A tyrosine on a strand of bacterial D,D-heptose 1,7-bisphosphate phosphatase marks the site considered here, which also takes in neighbouring loops and helices bearing acidic residues and lysines. The binder is an antibody Fv, numbered sequentially along each chain. Nothing is measured in a laboratory: structures and outcomes alike are computed.

The target sequence is: MEKNNCIMTKKYIFLDRDGVIFKYRQNRYVNCVDDIEYIDGSLLALKKLHSAGVSVIVISNQAGVGKGLMMTEALSKITERMLDDAAKAGGEILDVFYCTHNVDENCDCRKPRPGLIFSAAKKYGFDPSKTYLIGDNISDIEAGRNGGCKTILVKTGNAALKPSDEWTAKPDFIEPDLLSAVKRVLNEDFGLI

The starting design is: VH: QVQLVQSGAEVKKPGSSVKVSCKASGYTFTVSHINWVRQAPGQGLEWMGRVNVYYGKTDYAEKFKKRVTITADKSTSTAYMELSSLRSEDTAVYYCARELLWSNALDYWGQGTLVTVSS VL: EIVLTQSPDFQSVTPKEKVTITCSANSAISDVYWYQQKPDQSPKLWVHGTSNLASGVPSRFSGSGSGTDFTLTINSLEAEDAATYYCHHLYNLPLTFGGGTKVEIK

Predicted complex (target, then binder):
């Protein structure tokens, strides 16, 4: 082993939840397990990541809790179902990091701030510049950029969103959906496909 | 109505082991860590370790790493902490505490279990 | 390992007076968490994320700080506030506590 650093044996990736794994809900949160709908191919994408030894960390703004629109226990039940469904599909979600503050609480964790990225990277001992954040919104791309990640925008979120010159950060790549994004990541940077 | 209910007080001899249980109710047990924190008489709080309930993964304080085993049984919603090779210095109240996977706090605590190690 | 040093170890304070408790980390951390413990009781989460009061905590409490220095303040001490207060972090492993500050009514 070289004296400089330990050889990293685990690989990580950041995924947004809504508009990436779950179908985007116009003007409403996912408030209960019955609200969960998966984007076609998202569970297969989780399986591909797991089979390639890439650990998935979910990063999500969940302001509905801070606004009093969703109870903490509802978020817990939704999370349990997501973990179960990923496992049943042959995938794995290693961990979840949520910001549950109201949008006006000026916290460090709500995207586009990178606080959740830094918290996860510290917890698992990895360099965010060695991985990707896959999201569906400008706030995801900015959070990823601010956290030092490569960024991929998927088109499965709010359909009206397009990168523009007014975006403060542009994604490194754009893909139709999570499955396509995962195939790119595994082919180009992790040497698998 | 989140509750963490711990097993009763125990008296142990040096060199033996103790296993304390922590039964959770009123919340989604699997979407949490269960942390174990002890408090010797007249002393402060000391973090021992935790278990990720969903995956069974553990993190231990270095001081306890060779003597502690923390587990969780999803089917009974119960976490366990086993401490081996007991010494008189291990006399303490042992607490379990909930940490939601995405939370940054130990927001609900068990009532505590007194373990007395008498020589 | 992050070491949290609380000061003072003990305060005896006249009712209605201000109480200030400090928590100093040996290196920068993102946040601290405060717990209140009364004799023969389990600790209770009191302040999370440095400055956010837990549910049911009176507004006379406030938390502040950043980097290495954090403070819990009781602006006007009430009898029911007599307790031991602990700071705690979840910045990295191990998840250590401060040594505690016992607050009594004079």
């Amino acid at each position: 082993m070289e004296k400089n650093n330990c050889i990293m044996t685990k690989k990580y990736i950041f995924l947004d939840r809504d508009g990436v794994i779950f179908k985007y809900r116009q003007n409403r949160y996912v408030n209960c397990v019955d609200d969960i709908e998966y984007i076609d191919g998202s569970l297969l994408a989780l399986k591909k990541l797991h089979s390639a030894g890439v650990s998935v960390i979910v990063i999500s703004n969940q302001a509905g809790v801070g606004k009093g629109l969703m109870m903490t226990e509802a978020l817990s039940k939704i999370t349990e179902r997501m973990l179960d469904d990923a496992a049943k599909a042959g995938g794995e979600i290693l961990d979840v990091f949520y910001c549950t503050h109201n949008v006006d609480e000026n916290c460090d964790c709500r995207k586009p701030r990178p606080g959740l990225i830094f918290s996860a990277a510290k917890k698992y001992g990895f360099d965010p510049s060695k991985t990707y954040l896959i999201g569906d919104n400008i706030s995801d791309i900015e959070a990823g950029r601010n956290g030092g990640c490569k960024t991929i925008l998927v088109k499965t979120g709010n359909a009206a969103l397009k990168p523009s010159d007014e975006w403060t950060a542009k994604p490194d790549f754009i893909e139709p959906d999570l499955l396509s994004a995962v195939k790119r990541v595994l082919n180009e940077d992790f040497g698998l496909i | 109505q989140v509750q963490l209910v711990q097993s009763g007080a125990e008296v142990k001899k040096p060199g033996s082991s103790v296993k304390v249980s922590c039964k959770a109710s009123g919340y989604t047990f699997t979407v949490s860590h269960i942390n174990w924190v002890r408090q010797a008489p007249g002393q402060g709080l000391e973090w021992m370790g935790r278990v990720n309930v969903y995956y069974g993964k553990t993190d231990y304080a270095e001081k306890f790493k060779k003597r502690v085993t923390i587990t969780a049984d999803k089917s009974t919603s119960t976490a366990y902490m086993e401490l081996s090779s007991l010494r008189s210095e291990d006399t303490a109240v042992y607490y379990c505490a909930r940490e939601l996977l995405w939370s940054n706090a130990l927001d609900y605590w068990g009532q505590g279990t007194l373990v007395t190690v008498s020589s | 390992e992050i070491v949290l040093t609380q000061s003072p170890d003990f305060q005896s304070v006249t009712p209605k007076e201000k109480v200030t408790i400090t928590c100093s980390a040996n290196s920068a951390i993102s946040d601290v968490y405060w717990y209140q413990q009364k004799p023969d009781q389990s600790p209770k989460l009191w302040v999370h994320g440095t400055s956010n009061l837990a549910s049911g905590v009176p507004s006379r409490f406030s938390g502040s700080g950043s980097g290495t220095d954090f403070t819990l303040t009781i602006n006007s001490l009430e009898a029911e506030d007599a307790a031991t207060y602990y700071c705690h972090h979840l910045y990295n492993l191990p998840l250590t506590f401060g040594g505690g500050t016992k607050v009594e009514i004079k």

At the outset, heavy-chain T28, T30, V31 and Y54 follow the target's helix from E73 to D84. Heavy-chain Y55 meets the target's loop at E92 to L94, heavy-chain L101 and W102 reach its strand at V96 to Y98, and light-chain Y91 and N92 rest against its K122.

The first step combines heavy-chain Y55->A with light-chain N92->I, and the predicted interface is far worse than that of the starting design. The tyrosine lies against target E92, I93 and L94 and hydrogen-bonds to the I93 backbone, while the asparagine touches target K122. Alanine would leave much of that loop uncovered, but the variant cannot be placed reliably and neither mutation is isolated. Both are discarded.

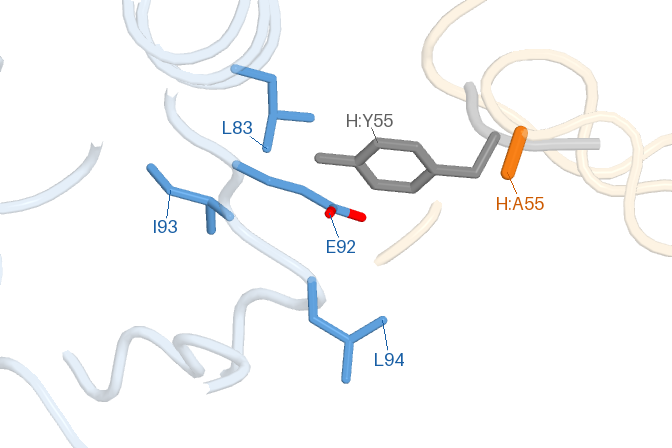
Heavy-chain Y55->A, with the old side chain in gray, the new one in orange, and target L83, E92, I93 and L94 in blue. These views use one predicted model apiece and draw its polar contacts as dashes; the text goes by what most predictions agree on, which may be fewer bonds.

In the heavy-chain Y54->I variant, predicted recognition of the target is far poorer. Y54 sits against target L83 and D84, hydrogen-bonding to both backbones and to the D84 side chain. Isoleucine has neither the ring nor the hydroxyl, which plausibly explains why no dependable binding arrangement emerges. The tyrosine stays.

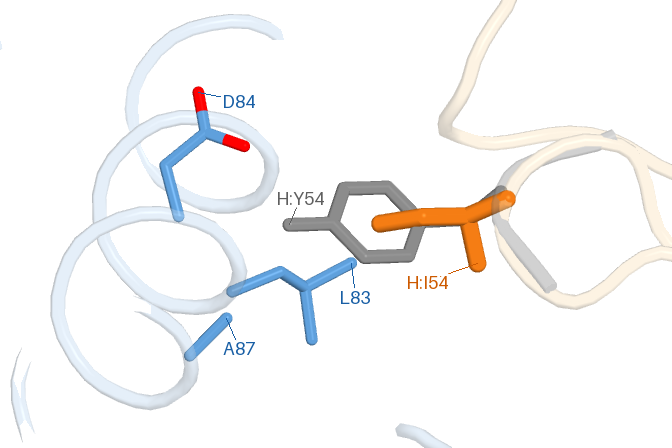
Heavy-chain Y54->I, overlaid on the earlier pose beside target L83, D84 and A87.

If we introduce heavy-chain Y54->N with light-chain Y91->F, we see much looser predicted binding. Asparagine can form hydrogen bonds but is probably too short to reproduce those of Y54 with target L83 and D84. Phenylalanine retains the ring that meets target K122 and loses only the hydroxyl. It appears the milder mutation, although the uncertain structure cannot confirm this, and neither is kept.

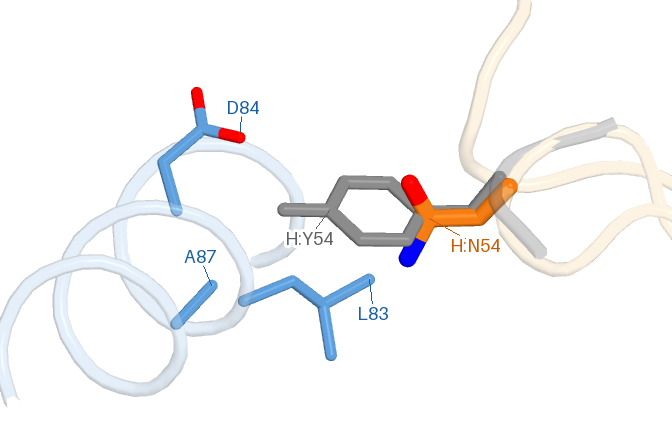
Heavy-chain Y54->N, superposed on the earlier pose near target L83, D84 and A87.

For heavy-chain Y27->H with heavy-chain W102->L, the prediction is, in short, far worse. Y27 only grazes target E73, whereas W102, in CDR-H3, spreads its indole over target L75, F97 and Y98. Leucine may be too small for this hydrophobic patch, but the variant has no trustworthy placement and either mutation could be responsible. The starting design stands.

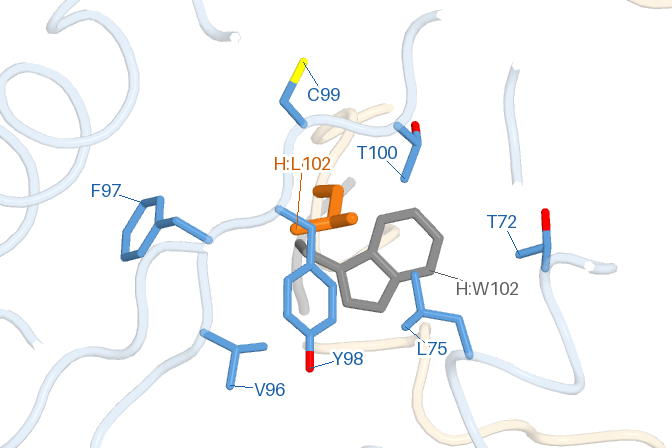
Heavy-chain W102->L, overlaid on the earlier pose among target residues including L75, F97 and Y98.

With heavy-chain Y27->K and Y54->N, the computed interface is far inferior to that of the best design so far. Lysine might in principle complement target E73, but asparagine again removes the ring and hydroxyl that engage target L83 and D84. The complex is too uncertain to show any new charge pairing, and both mutations are dropped.

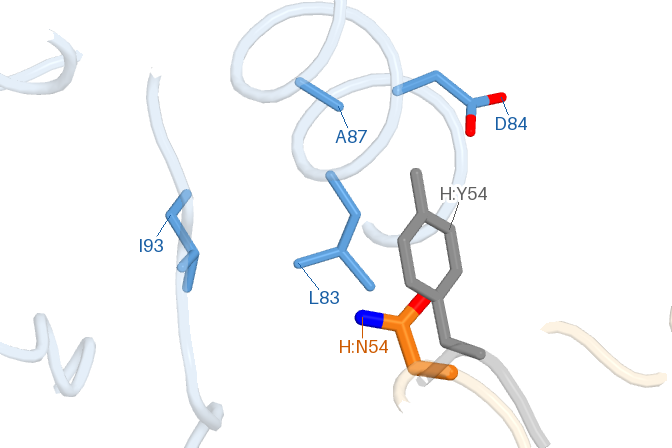
Heavy-chain Y54->N, laid onto the earlier pose with target L83, D84, A87 and I93.

In the variant carrying heavy-chain Y27->R and light-chain Y91->L, recognition is expected to be much poorer. Two aromatic rings disappear, one at the margin near target E73 and one against target K122. No new contacts can be assigned with confidence, and this step cannot divide the loss between the mutations. Neither is retained.

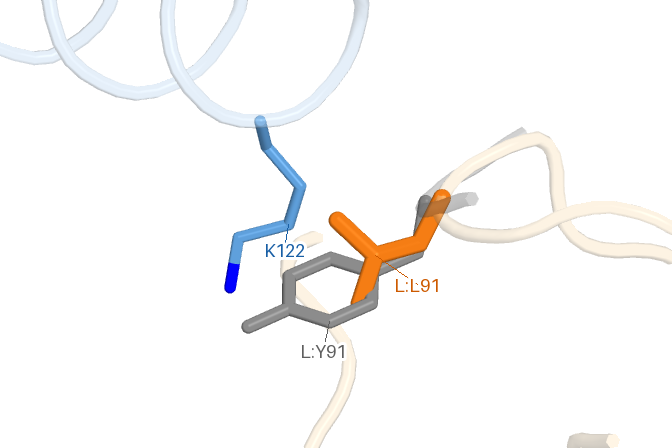
Light-chain Y91->L, overlaid on the earlier pose next to target K122.

Introducing heavy-chain H33->Y and N52->Q gives tighter predicted binding. The histidine scarcely reaches target K123, whereas the longer tyrosine hydrogen-bonds to it, a hydroxyl being a suitable acceptor for a lysine amino group. Heavy-chain position 52 has no consistent target contact before or after. The new bond is a plausible explanation, though the mutations are not tested apart, and both enter the best design so far.

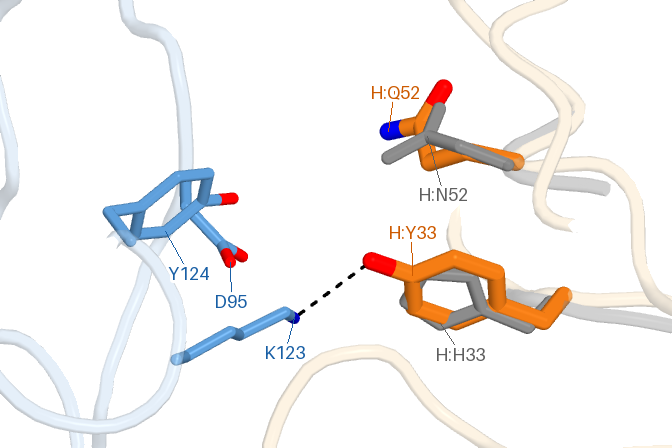
Heavy-chain H33->Y and N52->Q, with target D95, K123 and Y124.

Summed up in a word, the prediction for heavy-chain Y55->F with heavy-chain L100->F is worse. F55 still covers target E92, I93 and L94 but loses the hydrogen bond to the I93 backbone. F100 settles against target T72 and S76, which leucine only brushes, and heavy-chain W102 gains contact with target T79. Added packing thus does not ensure improvement. The cost could lie with either mutation, and both are set aside.

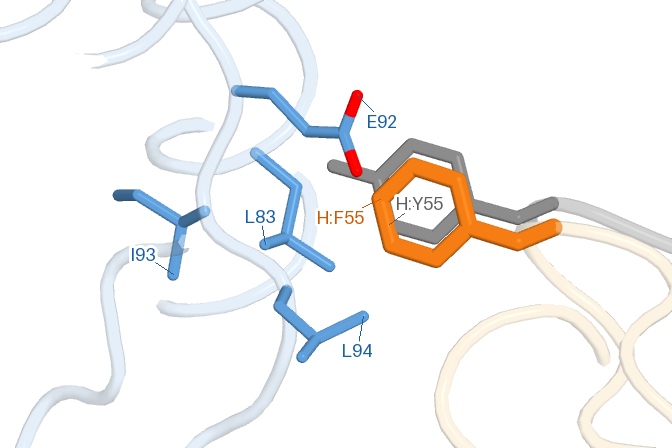
Heavy-chain Y55->F, beside target L83, E92, I93 and L94.

The modelled interface for heavy-chain T30->Y and Y54->V is far worse than that of the best design so far. T30 hydrogen-bonds to target E80, and a bulky tyrosine may not fit the same geometry. Valine has no side-chain group to replace the bonds of Y54 to target L83 and D84. Two holds on one helix are altered together, no reliable structure results, and the pair is rejected.

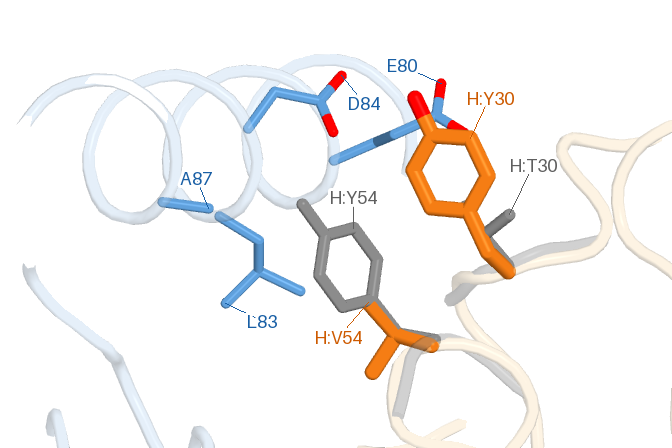
Heavy-chain Y54->V and T30->Y, superposed on the earlier pose with target E80, L83, D84 and A87.

In the heavy-chain T28->E and Y54->E variant, computed recognition is far poorer. T28 hydrogen-bonds to target E73 through both backbone and side chain and touches target E80, while Y54 engages target D84. Two added carboxylates would presumably be repelled by this acidic helix, although the variant's placement is unresolved. Neither is carried forward.

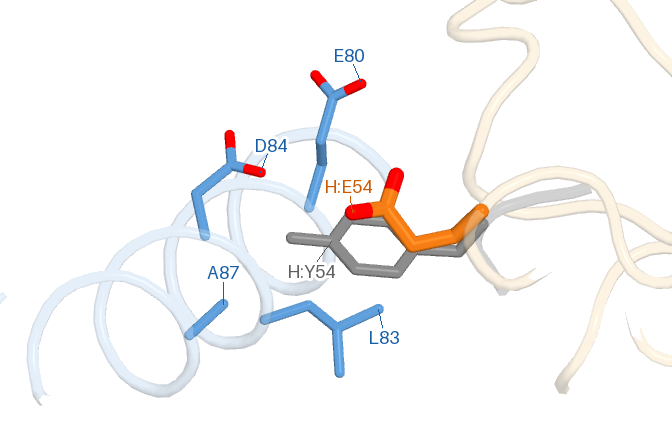
Heavy-chain Y54->E, overlaid on the earlier pose near target E80, L83, D84 and A87.

If we make heavy-chain Y54->W and W102->M, we expect much looser binding. Tryptophan keeps position 54 aromatic, but it is larger and lacks the hydroxyl. Methionine puts a flexible chain in place of the broad ring that by now lies against target L75, S76 and Y98. Shape may matter at either position, but no dependable complex is available for inspection, and both mutations are discarded.

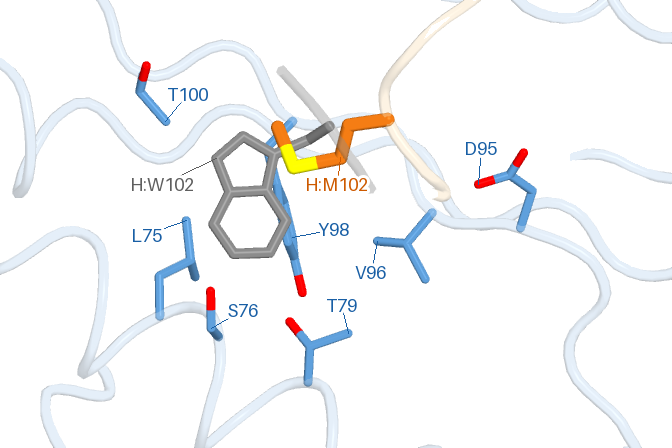
Heavy-chain W102->M, among target residues including L75, S76 and Y98.

For light-chain L93->K, the prediction is, in a word, better. Neither leucine nor lysine at this CDR-L3 position maintains contact with the target, so the contacts do not explain the gain. The lysine joins heavy-chain Y33 and Q52 in the best design so far.

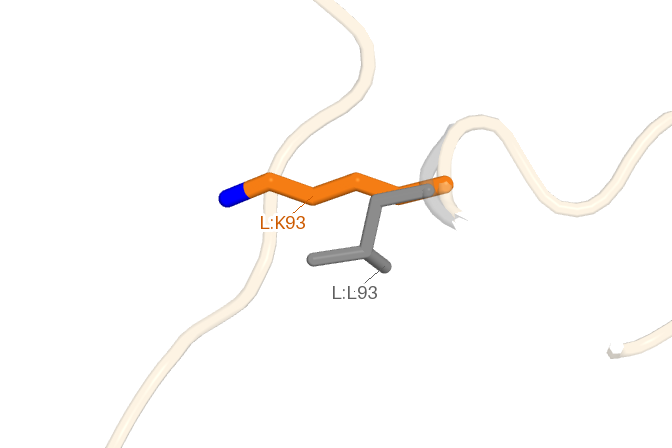
Light-chain L93->K, with no target residue near enough to be drawn.

The predicted interface for heavy-chain Y27->R alone is far worse than that of the best design so far. The tyrosine's glancing contact with target E73 hardly accounts for this, yet with arginine the antibody cannot be positioned reliably. One inference, consistent with the histidine and lysine variants, is that Y27 supports the shape of CDR-H1 and so positions its neighbours. The tyrosine is retained.

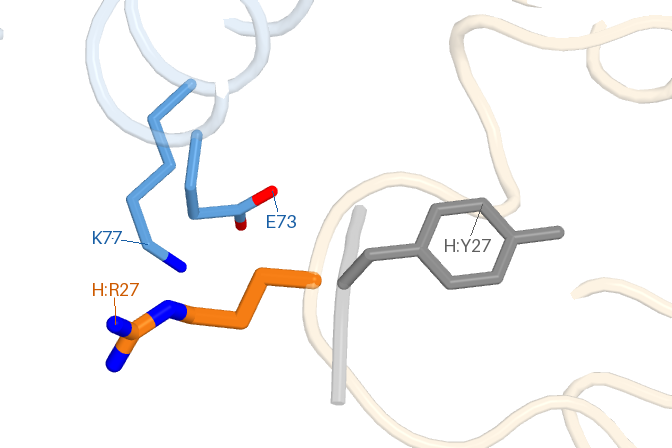
Heavy-chain Y27->R, laid onto the earlier pose beside target E73 and K77.

In the heavy-chain Y55->L and L101->M variant, predicted recognition is better. Y55 at this point touches target E92 and I93, whereas leucine meets E92 and L94 and gives up the I93 backbone bond, which is evidently dispensable here. Methionine keeps the contact with target V96 and extends to D95. Elsewhere, heavy-chain Y33 gains a hydrogen bond to target D95, heavy-chain Q52 bonds to the target's L94 backbone, and heavy-chain K57 rests against that leucine. This suggests a closer overall fit, attributable to neither mutation alone, and both are kept.

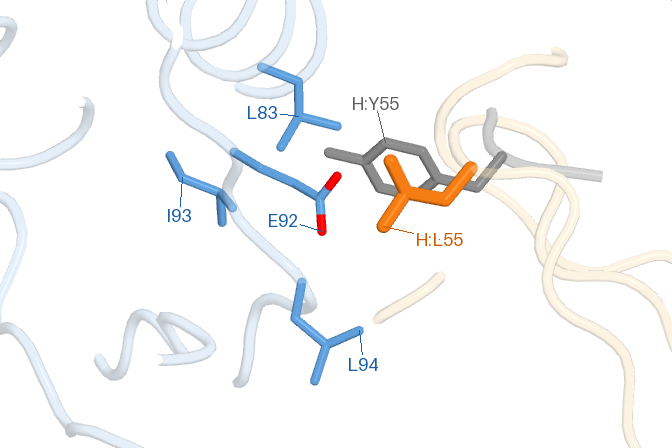
Heavy-chain Y55->L, with target L83, E92, I93 and L94.

The best design overall carries heavy-chain H33->Y, N52->Q, Y55->L and L101->M together with light-chain L93->K. Its interface is confidently modelled and predicted to be far better than the starting one.

Its sequence is: VH: QVQLVQSGAEVKKPGSSVKVSCKASGYTFTVSYINWVRQAPGQGLEWMGRVQVYLGKTDYAEKFKKRVTITADKSTSTAYMELSSLRSEDTAVYYCARELMWSNALDYWGQGTLVTVSS VL: EIVLTQSPDFQSVTPKEKVTITCSANSAISDVYWYQQKPDQSPKLWVHGTSNLASGVPSRFSGSGSGTDFTLTINSLEAEDAATYYCHHLYNKPLTFGGGTKVEIK

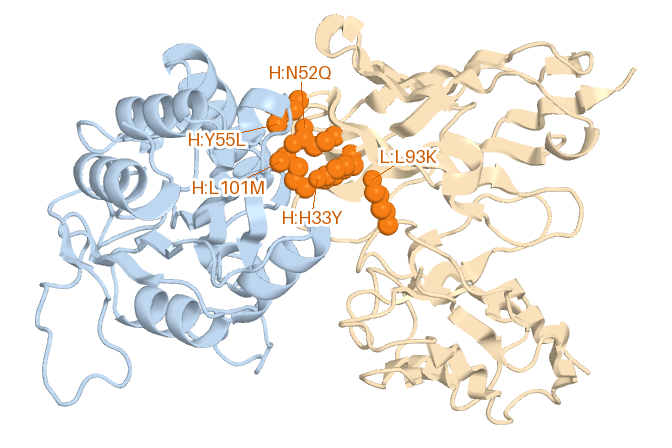
The whole final complex, with the target in pale blue, the binder in pale orange and side chains that differ from the start as orange spheres.

Against this target, the predictions favor neutral hydrogen-bonding side chains along the acidic helix: heavy-chain T28 at target E73, T30 at target E80 and, with the most direct evidence, Y54 at target L83 and D84. They favor a heavy-chain tyrosine at position 33 bridging target D95 and K123, accompanied by a glutamine at 52 reaching the target's L94 backbone. Packing comes from heavy-chain L55 on the loop, M101 on the strand and W102 across target L75 and Y98, with light-chain Y91 against target K122. Heavy-chain Y27 and light-chain K93 are preferred despite little or no contact. The predictions argue against replacing heavy-chain Y54 or Y27 and, on the weaker evidence of paired mutations, against shrinking heavy-chain W102, cutting heavy-chain position 55 to alanine, or facing the acidic helix with carboxylates.